# Designing a minibinder against a Pseudomonas DUF2384 protein

The target is a DUF2384 domain-containing protein from Pseudomonas.

Target sequence: MLPIDVDVLRSEYGDRTPTNCLIPGEPGEHSCIVLYRHIRQGINLKDLWGMLSVYDASFRKQVMNCILGVPIPINQRRPSSKSPTRLNPQQSAVAYLYAEVFEQAIAVFGNRELAVKWLVRPCRYLEGCVPLEMVCNVLGYQAVQHYLAGIRYGVYQ

Starting binder: SIREDFRRRMEKIMREAAVEFEEKRAEKLGGNVSEEQRREIRRKARQLLEAAREFVARREPVLIDLGLTHKEPVKMVEDFFGRFL

Predicted starting complex, target first:
């Protein structure tokens, strides 16, 4: 198999992949426990905006709404005079799932523009669900990841 | 059928991209291309054409489902060959 995946991500993100925008390091360097610790500490909101900076404003807002719209219990809601500098752990986990899906979708479709078109439209092979909306739930993410992996690496038979 | 029309169009696009790859590869060698170099370029282009067919075939169902069957797969094929220039 040709090594297309690395070159595609570099052409779309320069030297930084979506996941490296959020948690810097060598590709594939972090174990799950290391990633968990970063997520628990919280992803920097500036880094999330940086990851999304290559997309148009409408797409950025849609992704940010999904990430920031994670519910907070009503007894913990109150007006804040400050903008947070880090996502909470739940939002950070969802942001990281989006970063992974962006990498996989770009690799499958060969460029960012096609990946976005797939992400925002109902997909027959995901029972008519919109992939971008599925990612904010870990089971939805797993279905999206499994589908994309099947295209990248071959059909499971 | 829709699948047959898509496959026919994509085959033409991939073959044209393979010819363009041959031309651009030869141009990168400065026009001093020996007959042996020309045969090697053609051999590589045929290898890439087979890989492109597999690449497109795996993505055909989702591209058809989304109506991404005209300019979008053309760009996919162009990007595929461009990575090997």
């Amino acid at each position: 198999m040709l090594p297309i995946d690395v070159d595609v991500l570099r052409s779309e993100y320069g030297d930084r992949t979506p996941t490296n925008c959020l948690i810097p390091g060598e590709p594939g360097e972090h174990s799950c426990i290391v990633l968990y610790r970063h997520i628990r500490q919280g992803i920097n909101l500036k880094d999330l905006w940086g990851m999304l900076s290559v997309y148009d404003a409408s797409f950025r807002k849609q992704v940010m709404n999904c990430i920031l719209g994670v519910p907070i219990p009503i007894n913990q809601r109150r007006p804040s005079s400050k903008s947070p500098t880090r996502l909470n752990p739940q939002q950070s986990a969802v942001a990281y799932l989006y970063a992974e899906v962006f990498e996989q979708a770009i690799a499958v479709f060969g460029n960012r523009e096609l990946a976005v078109k797939w992400l925002v439209r109902p997909c027959r092979y995901l029972e008519g669900c919109v992939p971008l909306e599925m990612v904010c739930n870990v089971l939805g993410y797993q279905a999206v990841q499994h589908y994309l992996a099947g295209i990248r690496y071959g059909v499971y038979q | 059928s829709i699948r047959e029309d898509f496959r026919r169009r994509m085959e033409k696009i991939m073959r044209e991209a393979a010819v363009e790859f041959e031309e651009k590869r030869a141009e990168k060698l400065g026009g001093n291309v020996s007959e042996e170099q020309r045969r090697e370029i053609r051999r590589k282009a045929r290898q890439l054409l087979e890989a492109a067919r597999e690449f497109v075939a795996r993505r055909e169902p989702v591209l058809i489902d989304l109506g991404l069957t005209h300019k979008e797969p053309v760009k996919m094929v162009e990007d595929f060959f461009g990575r090997f220039l």

Every structure and binding effect here is computed rather than measured, so any of them could be mistaken.

1. Would the binder bind better or worse after R58V and V62R? Far worse, the prediction says. Both positions lie on the binder's second helix. R58 rests against the target's I151 and hydrogen bonds to the backbone of its R152, while V62 sits on the target's F109. The mutant has no reliable docked structure to inspect. Forcing a long, charged arginine onto a greasy patch is a plausible cause, but the pair can't be separated here. The starting design remains the running best.

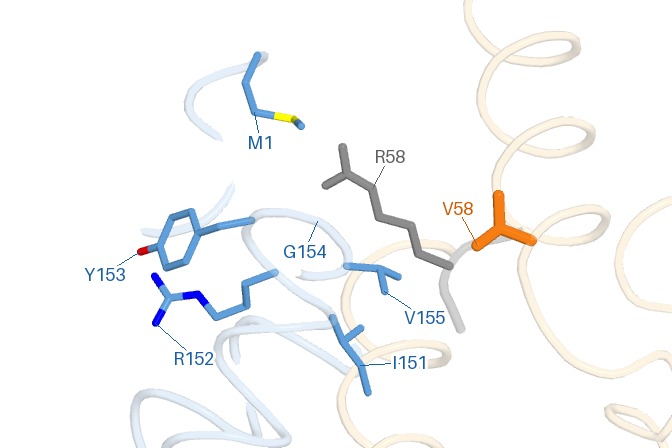
R58V overlaid on the earlier pose near the target's I151 and R152, with the old side chain gray, the new one orange and target residues blue. In every panel, a dashed line is a polar contact in that particular model; the text goes by what most predictions agree on, which may be fewer bonds.

2. Does combining R3T with D65L improve or worsen binding? It is predicted to worsen it greatly. The binder's R3, on the first helix, has no lasting contact with the target. D65, on the second, lies against the target's R124 and Y125 and hydrogen bonds to the backbone of R124. A leucine side chain can't make that bond, so D65L is the likelier culprit, though the mutant can't be placed well enough to check. Neither substitution is kept.

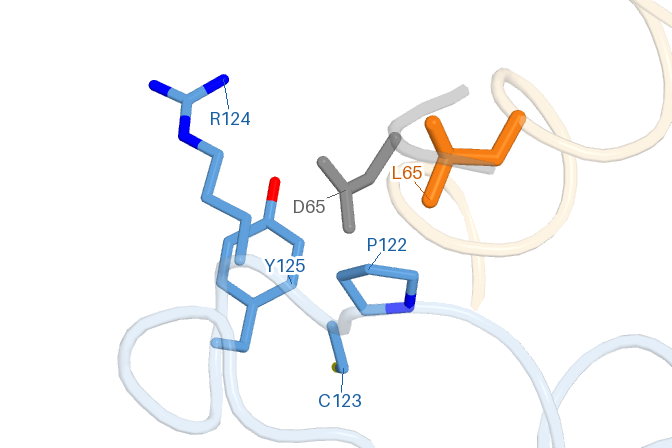
D65L overlaid on the earlier pose, beside the target's R124 and Y125.

3. Does the mutant with L63G and E72L hold onto the target as well as before? No, its modelled hold is much weaker, with no convincing docked arrangement. The binder's E72, on the third helix, touches the target's L114 and forms a salt bridge with its K117, which leucine can't replace. L63 has no regular target contact at this stage, but a flexible glycine there could loosen the second helix. Either change might be responsible, and both are dropped.

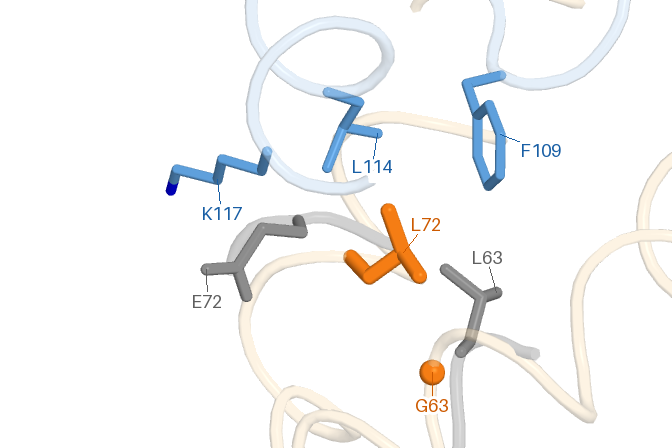
E72L and L63G overlaid on the earlier pose, with the target's F109, L114 and K117.

4. Would binding be better or worse after R58A alone? Neither, it is expected to be similar. Alanine gives up the hydrogen bond to the target's R152 backbone and only grazes its I151. The binder's arginine therefore seems dispensable, which points suspicion for the first mutant toward V62R. With nothing gained, the running best keeps R58.

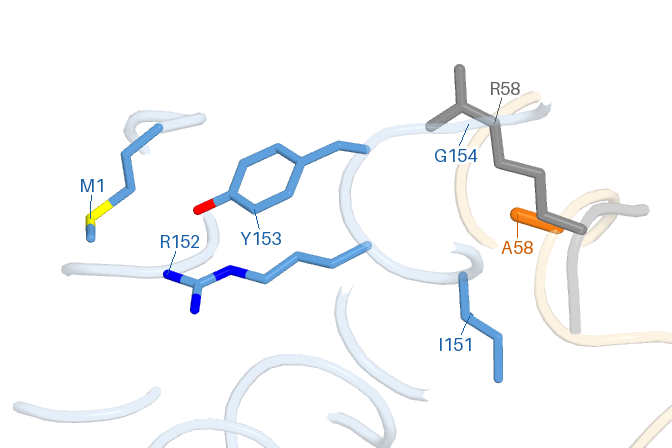
R58A near the target's I151 and R152.

5. Does V62I improve or worsen binding? Neither; it looks neutral in the prediction. The binder's valine touches the target's F109, and the slightly larger isoleucine also reaches its W118 and Y125. Meanwhile, the binder's D65 loses its hydrogen bond to the target's R124 backbone. The gain and the loss may cancel, and V62 stays.

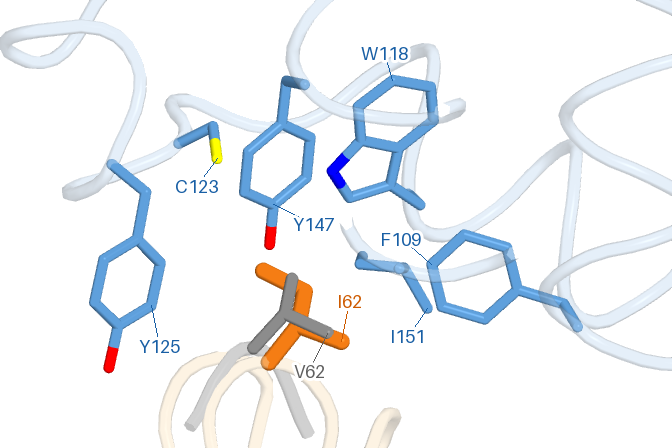
V62I among the target's F109, W118 and Y125.

6. With L66V and L68E, does the binder hold on as well as before? No, it is predicted to hold on far less well. The binder's L66, at the end of the second helix, nestles against the target's W118 and R121, and its backbone hydrogen bonds to R121. L68, in the following loop, covers the target's L114 and K117. The mutant finds no dependable position on the target. Shortening one leucine and replacing the other with a charge probably spoils this hydrophobic packing, and the pair is discarded.

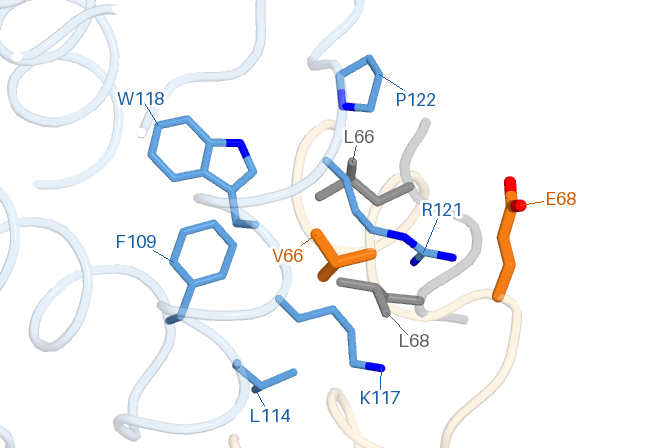
L66V and L68E with the target's L114, K117, W118 and R121.

7. Would the binder bind better or worse after R59P? Much worse, according to the model, which can't settle on a complex. The binder's R59, on the second helix, lies across the target's V108 and I151 and hydrogen bonds to the backbone of V108. Proline has neither the reach nor a hydrogen bond donor, and it tends to disrupt helices as well. R59 stays.

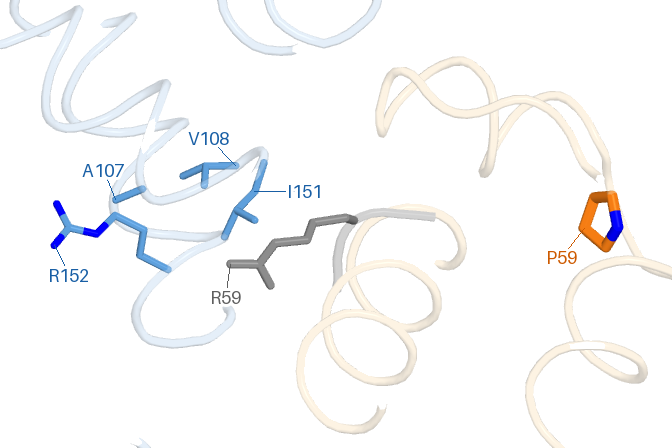
R59P overlaid on the earlier pose, near the target's V108 and I151.

8. Does R59K improve or worsen binding? It worsens predicted binding sharply, again leaving no trustworthy docked structure. Lysine keeps the positive charge and is comfortable in a helix, so charge and helix stability alone don't seem to be enough. The target's V108 backbone and the surface around it probably need arginine's longer reach and flat, hydrogen-bonding tip. The running best is unchanged.

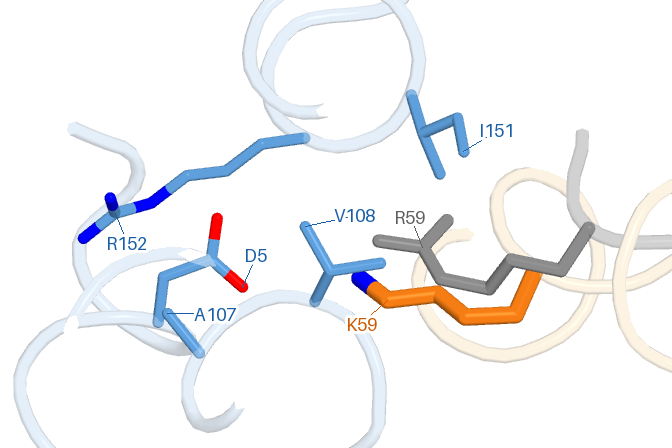
R59K near the target's V108 and I151.

9. Does the R83L mutant still hold onto the target as well as before? Yes, about as well, by the computed result. Near the end of the binder's third helix, R83 touches the target's V8 and hydrogen bonds to its G110 backbone. Leucine keeps the V8 contact and loses the bond, which suggests that this bond matters little. The substitution brings no advantage and isn't carried forward.

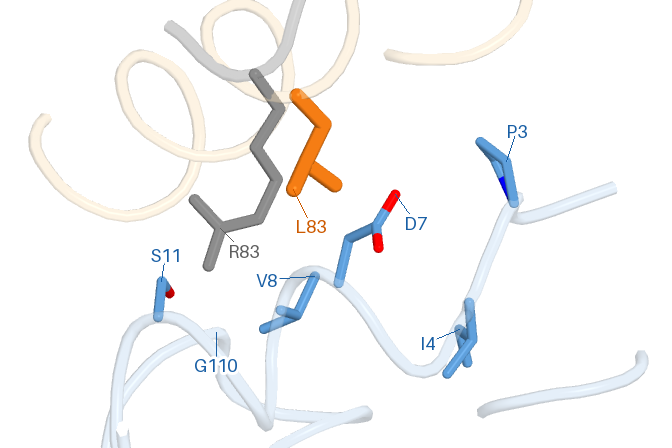
R83L near the target's V8 and G110.

10. Would the binder bind better or worse after L66M? Better, in the prediction. Methionine keeps the contact with the target's W118 and the backbone hydrogen bond to its R121. It trades packing against R121 for the target's F109 and K117, while the binder's L68 lets go of K117. A longer, unbranched side chain seems to settle more fully into this largely hydrophobic patch. The mutant becomes the running best.

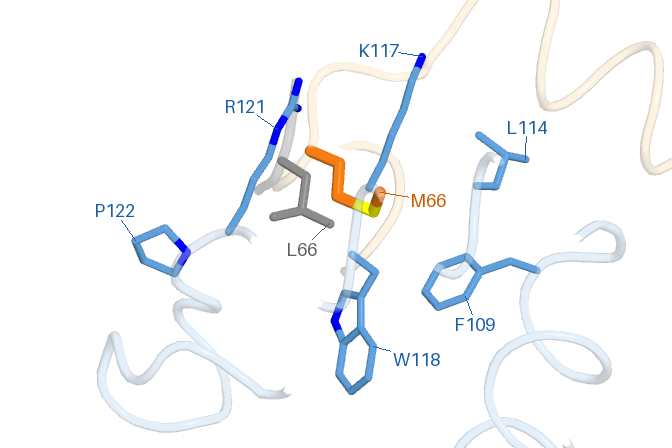
L66M among the target's F109, K117, W118 and R121.

11. Does D65A improve or worsen binding? It is expected to worsen it severely, and no credible complex emerges. Alanine favors helices, but it can't reproduce the aspartate's hydrogen bond to the target's R124 backbone and offers little surface to R124 and Y125. It also removes a negative charge beside that arginine. This single substitution shows that the binder's D65 matters in its own right, and the aspartate stays.

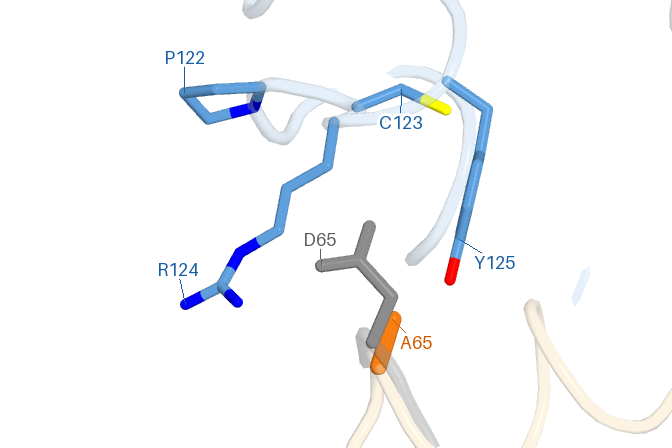
D65A overlaid on the earlier pose, beside the target's R124 and Y125.

12. Does the R43E mutant hold onto the target as well as before? Yes, and it is predicted to hold on better. Position 43 is on the binder's second helix, and neither arginine nor glutamate makes a persistent target contact there, so the contacts don't explain the gain. The charge reversal may ease repulsion in an arginine-rich stretch of the binder. R43E joins L66M in the running best.

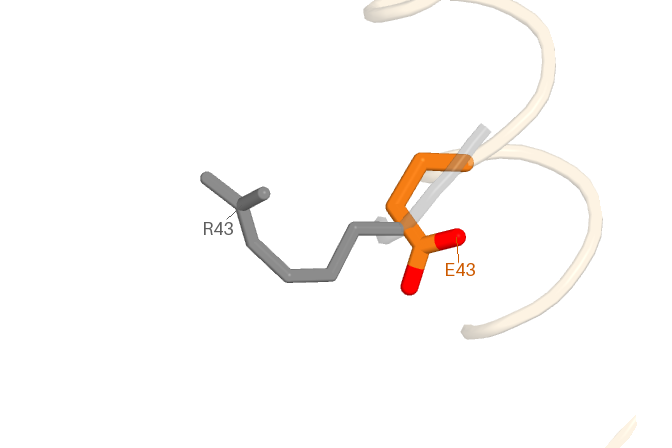
R43E, with no target residue close enough to be drawn.

13. Would the binder bind better or worse after E50P? Far worse, as modelled. Neither residue at this position engages the target, yet the binder shifts where it sits. Its E72 loses the target's L114, and its M76 loses both F109 and L114. A proline in the middle of the second helix probably bends or weakens the scaffold, displacing the third helix too. The substitution is dropped.

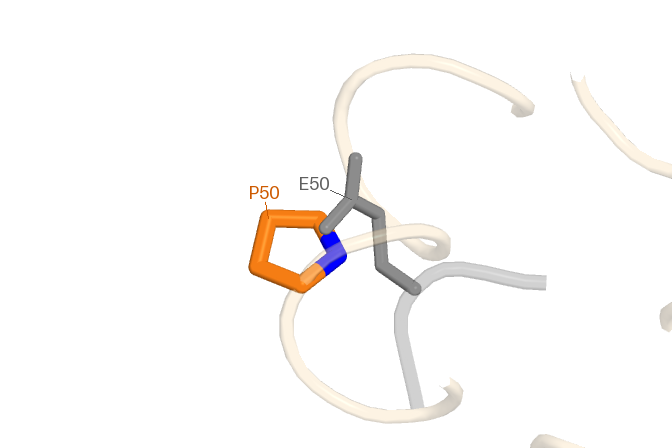
E50P, with no target residue near enough to appear.

14. Do R59Q and F80R together improve or worsen binding? They worsen it greatly in the prediction, with no well-defined complex. Glutamine can donate hydrogen bonds, but it is shorter than the arginine that reaches the target's V108 and I151. On the binder's third helix, F80R puts a charge where a phenylalanine met the target's I4 in the starting design. The result fits the other R59 mutants, although F80R may contribute. Neither is kept.

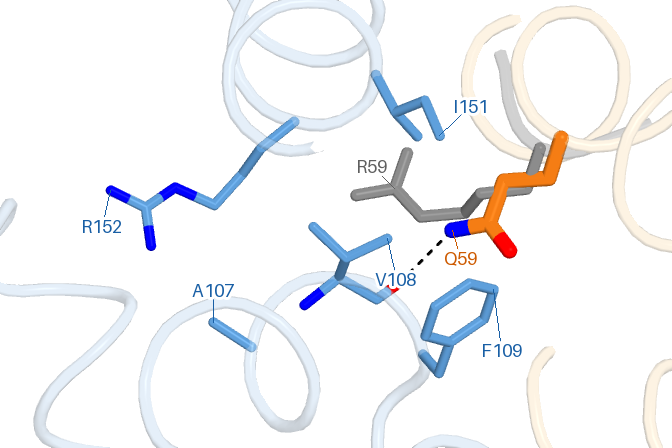
R59Q near the target's V108, F109 and I151.

15. With V62L and D65S, does the binder hold on as well as before? No, its predicted hold is much poorer. In the running best, V62 touches the target's F109 and Y147; leucine keeps both and adds its W118. Serine at 65 still meets the target's Y125 but loses both the packing and the hydrogen bond with its R124. A new salt bridge between the binder's R83 and the target's E12 doesn't rescue the mutant. Given D65A, losing the aspartate is the likelier cause, and both substitutions are left behind.

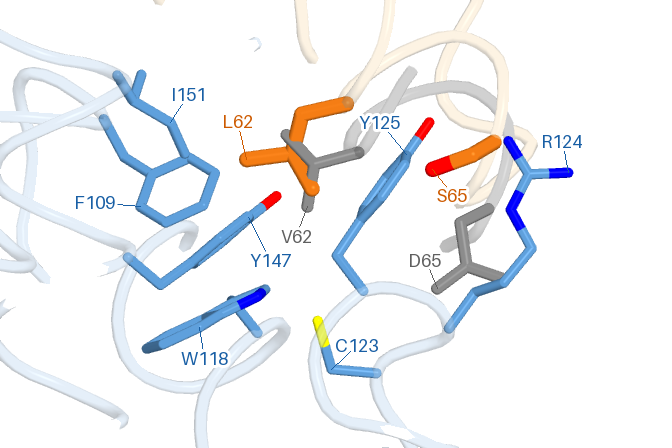
V62L and D65S with the target's F109, W118, R124, Y125 and Y147.

16. Would the binder bind better or worse after K44M and H70R? Better, the model suggests. Position 44 is on the binder's second helix and position 70 is at the start of its third, and neither keeps up a target contact before or after. Elsewhere, the binder's R58 gains a hydrogen bond to the target's I151 backbone. The effect is presumably indirect and can't be assigned to either substitution. Both enter the running best.

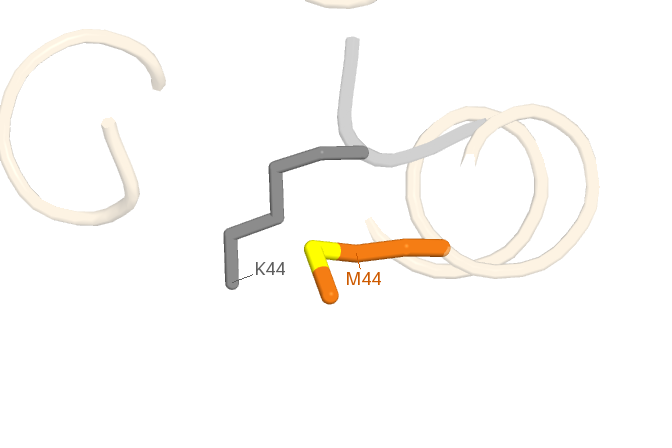
K44M, with no target residue within drawing range.

17. Do P61D and P73E together improve or worsen binding? They are predicted to improve it. Aspartate at 61, on the binder's second helix, touches the target's Y125 just as proline did, while position 73, on the third, stays out of contact. The binder's M66 and L68 now meet the target's L114, and its E72 leans on the target's K117. In exchange, the binder's R58 loses its bond to the target's I151, M76 leaves the target's F109, and R83 leaves the target's I4. Removing prolines may let the helices sit more comfortably, though neither substitution is tested alone. Both are carried forward.

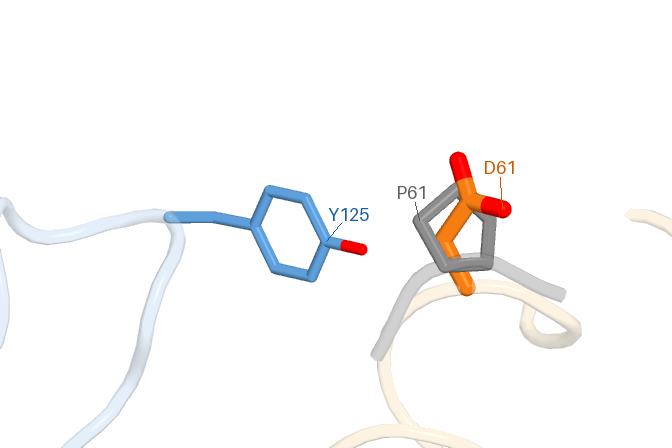
P61D beside the target's Y125.

That mutant is the overall best. It carries R43E, K44M, P61D, L66M, H70R and P73E, and is predicted to bind far better than the starting design, with a confidently modelled interface.

Final binder: SIREDFRRRMEKIMREAAVEFEEKRAEKLGGNVSEEQRREIREMARQLLEAAREFVARREDVLIDMGLTRKEEVKMVEDFFGRFL

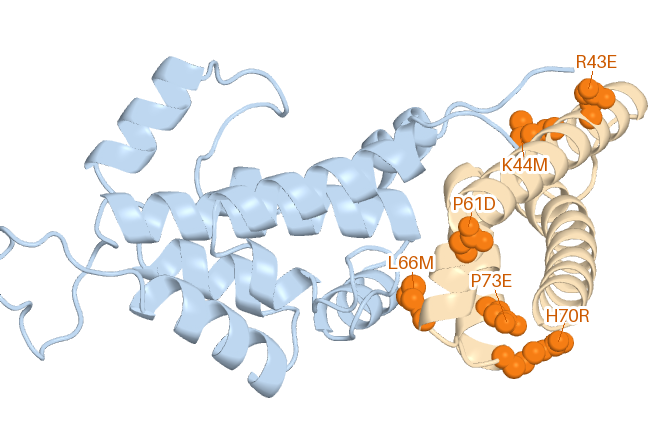
The final complex, with the target pale blue, the binder pale orange and the side chains that differ from the start shown as orange spheres.

So what does this target want? The predictions favor a hydrophobic center with specific polar anchors on either side. The anchors are the binder's R59, which bonds to the target's V108 backbone, and D65, which bonds to the target's R124 backbone and, in the final design, forms a salt bridge with that residue. Every mutant that replaces either one is predicted to bind far worse, even with lysine at 59.

Between them, the predictions favor valine or isoleucine at binder position 62, against the target's F109, and methionine over leucine at 66, against its F109, L114, K117 and W118. The binder's F55, L63, L68 and M76 complete the hydrophobic face, and its E72 pairs with the target's K117, though none of these is tested alone. The binder's R58 and R83 look more forgiving, tolerating alanine and leucine respectively.

The predictions argue against introducing proline into the second helix, even away from the interface. More tentatively, since the evidence comes from paired substitutions, they argue against charges at the hydrophobic binder positions 62, 68 and 80. They also reward some changes that never touch the target, such as R43E, so the scaffold deserves attention alongside the binding face.